User: The target is a DUF7522 family protein from an unclassified Halobaculum, possibly just one domain of it.

Target sequence: MADPRDELVTTLRDAGGGTLRDVWLFDETGHESLYLREDVAQRVAELDVERYIDNERYGYVTRETWESLHYTDYEFTIRGFDEFLLYRTFLGADEARVGLMASFDTDADVDFPTVTRTLAETADGTGIGVVAE

Starting 71-residue minibinder: SKRARRVIRLARRAIERIERHAERDSRERGLGEVEFSDYDAEKASALRTIIRYFESGGKGKEAFIAALHAL

How does the binder sit?

Advisor: Its three helices meet a largely helical stretch of the target. Binder Ala11, Ala14, Ile18, Leu47, Leu68 and Leu71 cover a patch formed by target Tyr58, Val61, Thr62, Thr65 and Trp66. Around it, binder Arg3 and Arg6 form salt bridges with target Glu64, and binder Asp40 with target Arg51. All structures and binding effects here are computed, not measured.

User: Would L10V/Y39S/F54V be a gain or a loss for binding?

Advisor: A large predicted loss, with no reliable bound structure. Binder Leu10 lies against target Tyr60, Tyr39 hydrogen-bonds to target Asn55, and Phe54 rests on target Thr65. Shortening them all probably removes too much contact.

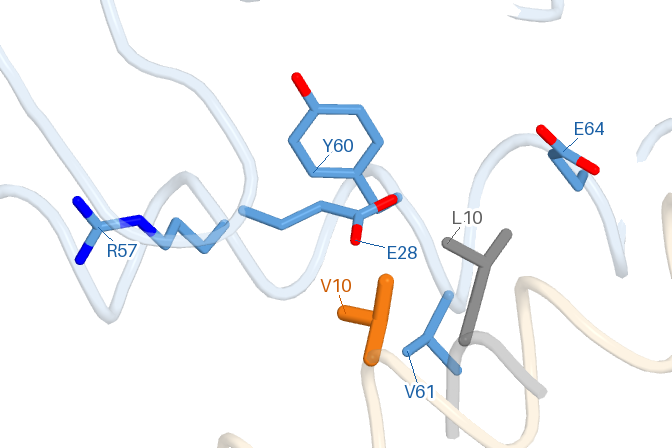
L10V near target Tyr60 and Val61, with the old side chain gray, the new one orange and target residues blue. Dashes in these pictures mark polar contacts in a single prediction; the text goes by what most predictions agree on, which may be fewer bonds.

User: Would V7F count as affinity-maturing?

Advisor: No, predicted affinity erodes sharply, and the binder's placement becomes uncertain. Its Val7 sits against target Glu64, where a phenyl ring may not fit.

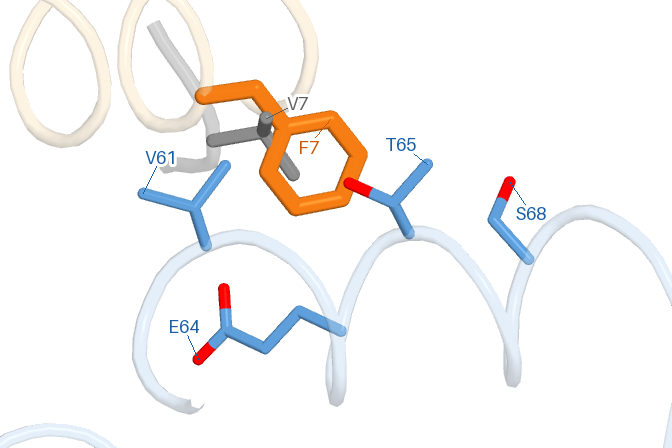
V7F beside target Glu64 and Thr65.

User: Is binding increased, decreased or unchanged by L71F?

Advisor: Increased, in the prediction. The binder's last residue keeps its contacts with target Tyr58 and Thr62, and its backbone gains a hydrogen bond to target Arg79. The broader ring plausibly seats the chain's end better. This becomes the working design.

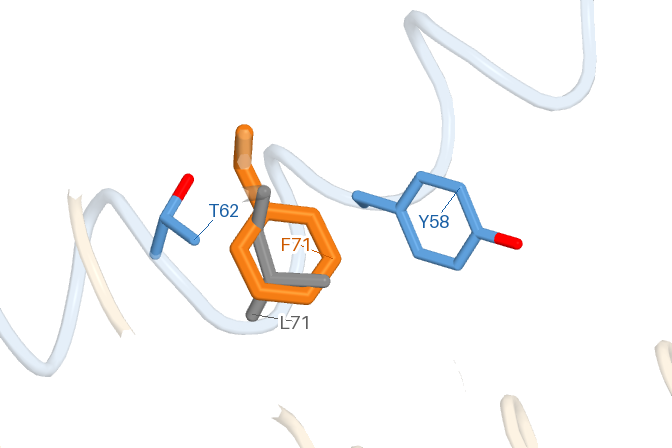
L71F with target Tyr58 and Thr62.

User: Is F64W/I65T/L68Y a gain or a loss?

Advisor: A large computed loss. In the binder's third helix, Trp64 keeps target Leu69 and Tyr68 keeps target Trp66, but both leave target Thr65. Binder Thr65 also gives up isoleucine's faint contact with target Leu69. The bulkier rings may keep this helix from settling.

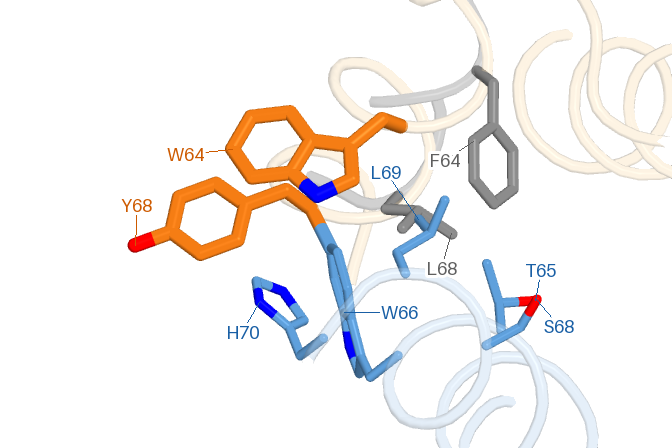
F64W and L68Y near target Thr65, Trp66 and Leu69.

User: Does V7S/I65W/F71E mature affinity?

Advisor: No, modelled affinity falls steeply, and no dependable complex emerges. Binder Val7 and Phe71 turn polar, while Ile65 grows at the edge of target Leu69. A charge against target Tyr58 could be costly, though its share is unknown.

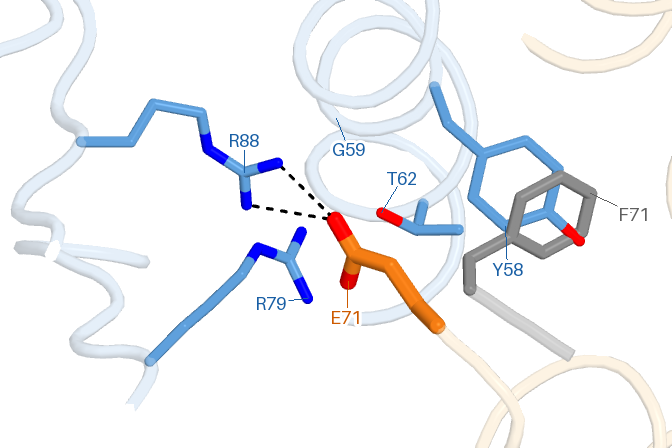
F71E near target Tyr58, Thr62 and Arg79.

User: How would you classify F71Y?

Advisor: Predicted binding is greatly decreased, and the docking becomes uncertain. Tyrosine adds only a hydroxyl to binder Phe71, which suggests that the spot by target Tyr58 and Thr62 lacks room or a hydrogen-bond partner for it.

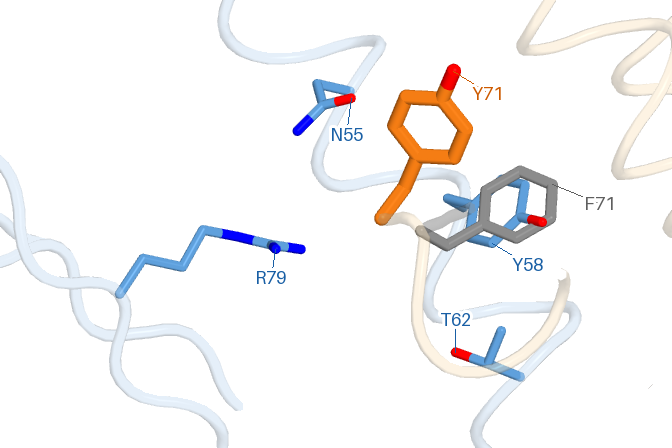
F71Y beside target Tyr58, Thr62 and Arg79.

User: Gain or loss for I18V/Y39F/F71Y?

Advisor: A large predicted loss, without a trustworthy placement. Binder Ile18 shrinks beside target Tyr58, and Tyr39 loses the hydroxyl that could bond to target Asn55. Since F71Y does comparable harm alone, this says little about those two.

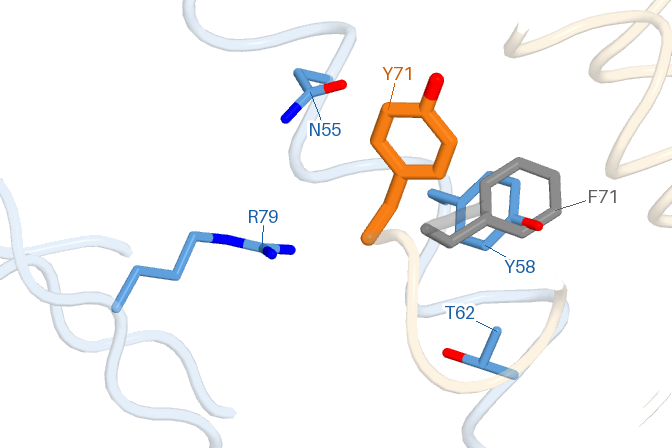
F71Y among target Asn55, Tyr58 and Thr62.

User: Would R6Y be affinity-maturing?

Advisor: No, it erodes computed affinity. Binder Tyr6 still touches target Glu64 but cannot form arginine's salt bridge, the likely cost. Other contacts shift too, with binder Leu10 leaving target Tyr60.

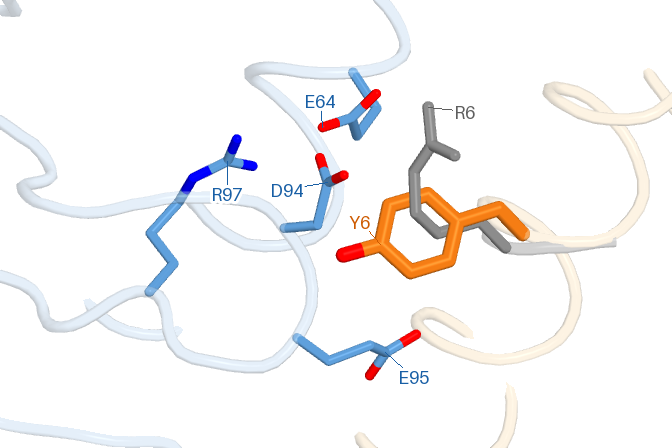
R6Y near target Glu64, Asp94 and Glu95.

User: Does I18V raise binding, lower it or leave it unchanged?

Advisor: Predicted binding is about unchanged. Valine meets target Tyr58 as isoleucine does, so the extra carbon seems dispensable. The working design keeps Ile18.

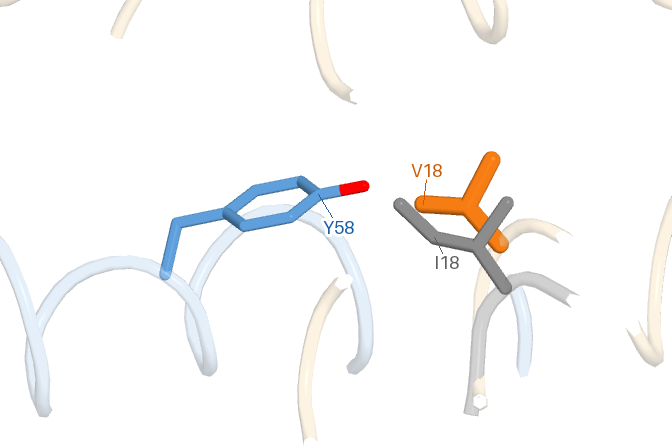
I18V with target Tyr58.

User: Would L10F/I18H/F71I be a gain or a loss?

Advisor: A large modelled loss, leaving the binding arrangement unresolved. It puts a ring by target Tyr60, and both a polar histidine and a branched isoleucine by target Tyr58. Any of these could upset the fit.

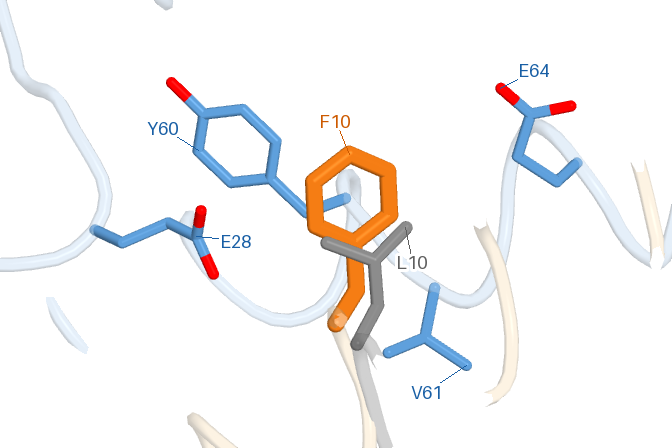
L10F near target Tyr60 and Val61.

User: Does R3Y/Y39P/L47Q mature affinity?

Advisor: No, expected affinity drops sharply, with no credible docked structure. Binder Arg3 gives up the charge that pairs with target Glu64 and Glu67, proline may disturb the second helix, and polar glutamine replaces binder Leu47 against target Tyr58 and Val61. Their effects cannot be separated.

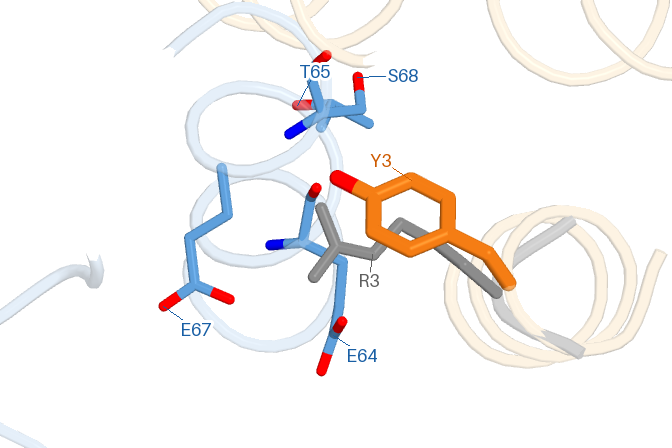
R3Y, laid onto the earlier design's pose, near target Glu64 and Glu67.

User: Where does I65E fall: increased, decreased or unchanged?

Advisor: Predicted binding is decreased. Binder Ile65 only grazes target Leu69, and glutamate makes no lasting contact. So small a difference hardly explains the result, though negative charge may be unwelcome near this acidic target.

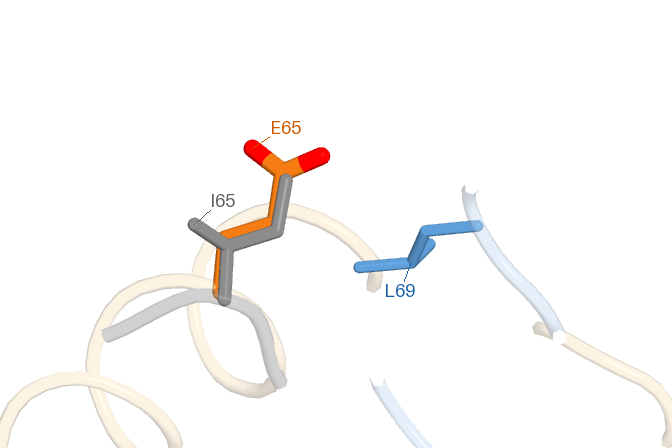
I65E beside target Leu69.

User: Is R17K a gain or a loss?

Advisor: A predicted loss. Binder Lys17 keeps the salt bridge to target Asp54, adds one to target Glu50 and hydrogen-bonds to the backbone of target Glu28. It stays near the like charge of target Arg57 but no longer packs against it, and binder Arg3 loses its hydrogen bond to the target backbone. Those losses may outweigh the new pairings.

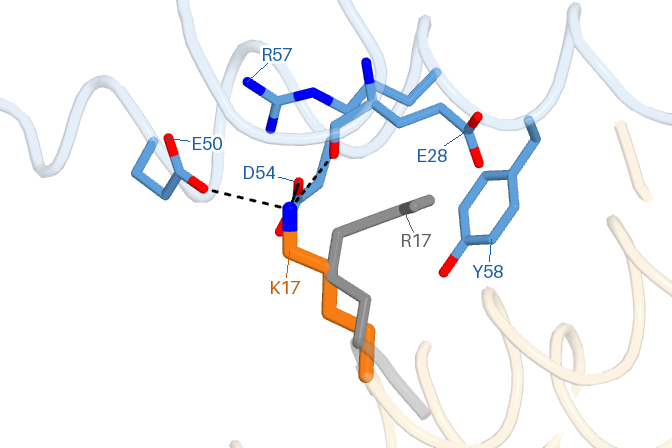
R17K among target Glu28, Glu50, Asp54 and Arg57.

User: Would F36Y/K61R/F64V count as affinity-maturing?

Advisor: Yes, predicted affinity rises greatly. Binder Arg61 lies against target Leu69, which lysine only brushes, and binder Val64 keeps that leucine while releasing target Thr65. Binder position 36, in a loop, stays off the interface. The second helix engages more, with binder Ile50 reaching target Thr65, Tyr53 target Leu69, and Phe54 target Ser68.

The smaller valine may let these neighbours close in, but no replacement can be credited alone. All three join the working design.

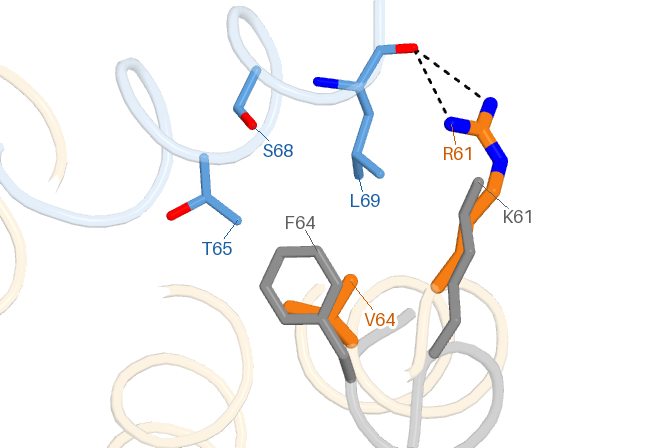
F64V and K61R near target Thr65, Ser68 and Leu69.

User: How does V7A/K43Q/Y53F classify?

Advisor: Computed binding is decreased. Binder Ala7 and Gln43 still meet target Glu64 and Tyr58, respectively. Binder Phe53 touches target Thr65 and Leu69 but loses the hydrogen bond to target Ser68, one possible cause.

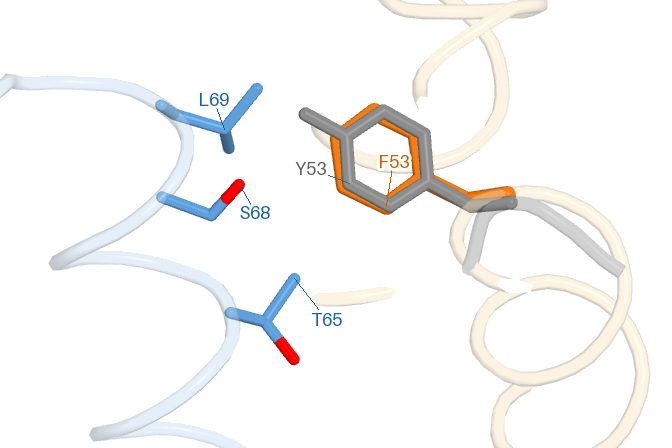
Y53F with target Thr65, Ser68 and Leu69.

User: Gain or loss for Y53I?

Advisor: A modelled loss. Isoleucine keeps neither the bond to target Ser68 nor the contact with target Leu69, and binder Ile50 leaves target Val61 and Thr65. Tyrosine's reach and hydroxyl appear to secure this edge.

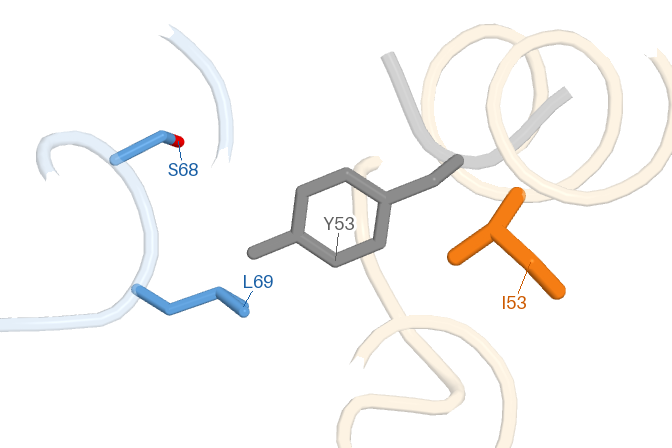
Y53I near target Ser68 and Leu69.

User: Is A11Y affinity-maturing?

Advisor: No, predicted affinity erodes severely, and the complex cannot be placed with confidence. Binder Ala11 faces target Val61 closely, so a ring is probably hard to accommodate.

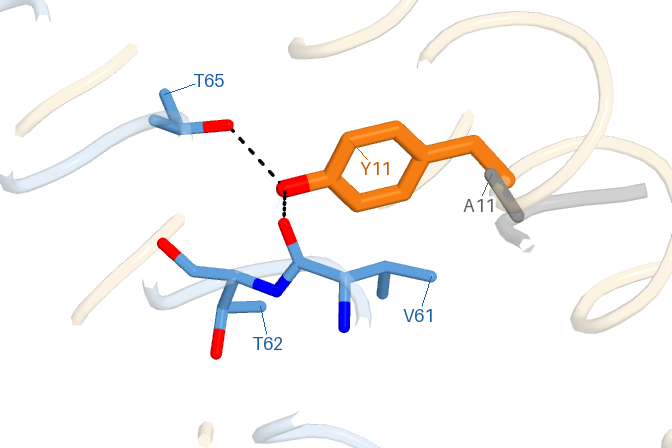
A11Y beside target Val61, Thr62 and Thr65.

User: Is binding up, down or unchanged with R6Y/D40Q/Y53T?

Advisor: Far down, in the prediction. Binder position 6 loses its salt bridges to target Glu64 and Asp94, position 40 its bridge to target Arg51, and position 53 its hold on target Ser68 and Leu69. Binder Asp25 picks up that arginine, apparently without making up the difference.

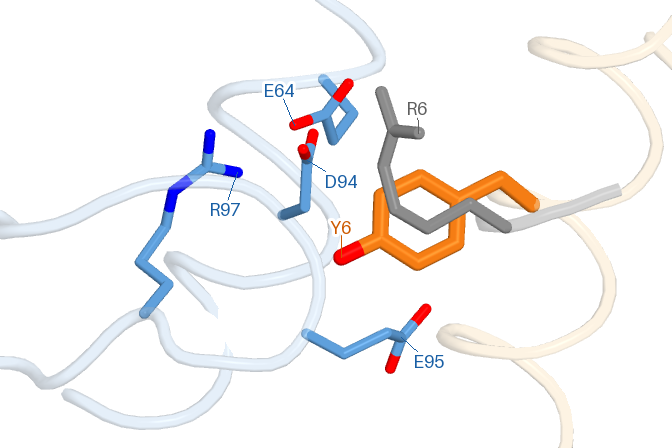
R6Y near target Glu64, Asp94 and Arg97.

User: Would A11W/R13H/D40Q be a gain or a loss?

Advisor: A predicted loss. Binder Trp11 only skims target Val61, His13 trades a salt bridge with target Glu28 for a hydrogen bond and packing, and Gln40 scarcely reaches target Arg51. Weaker charge pairing may contribute. The contacts do not explain why this design fares better than A11Y despite its larger ring.

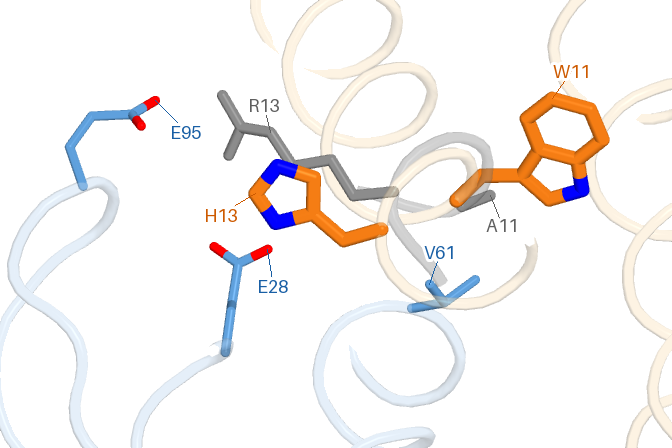
R13H and A11W near target Glu28, Val61 and Glu95.

User: Which design comes out best, and what does this target want?

Advisor: The best carries F36Y/K61R/F64V/L71F and is predicted to bind far better than the start, with a confidently modelled interface.

Its sequence is: SKRARRVIRLARRAIERIERHAERDSRERGLGEVEYSDYDAEKASALRTIIRYFESGGKGREAVIAALHAF

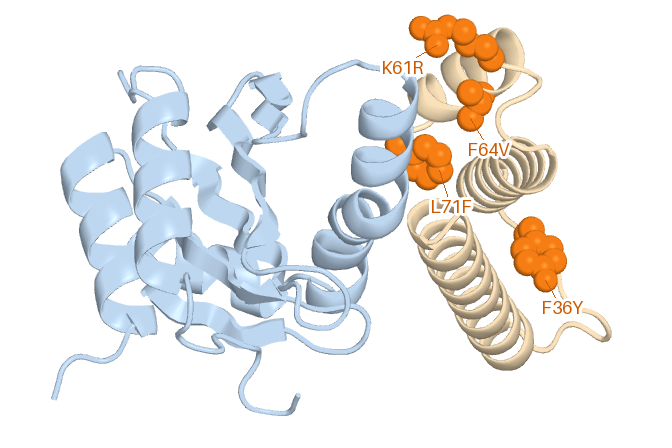
The final complex, with the target pale blue, the binder pale orange and side chains that differ from the start as orange spheres.

The predictions favor a close, mostly nonpolar fit over target Tyr58, Val61, Thr62 and Thr65. On the binder, that means small Val7 and Ala11, isoleucine or valine at 18, and phenylalanine at 71, supported by Leu10, Leu47, Ile50 and Leu68. Around target Ser68 and Leu69, they favor binder Tyr53 and Ile65, with Arg61 and Val64 as part of a combination that includes Tyr36.

At the rim, they favor binder Arg6 facing the target's acidic residues, and arginine over lysine at 17. The salt bridges of binder Arg3, Arg13 and Asp40 look worth keeping, though those positions change only alongside others. The predictions argue against rings at binder positions 7 and 11, tyrosine at 6 or 71, glutamate at 65, and shorter side chains in place of Tyr53.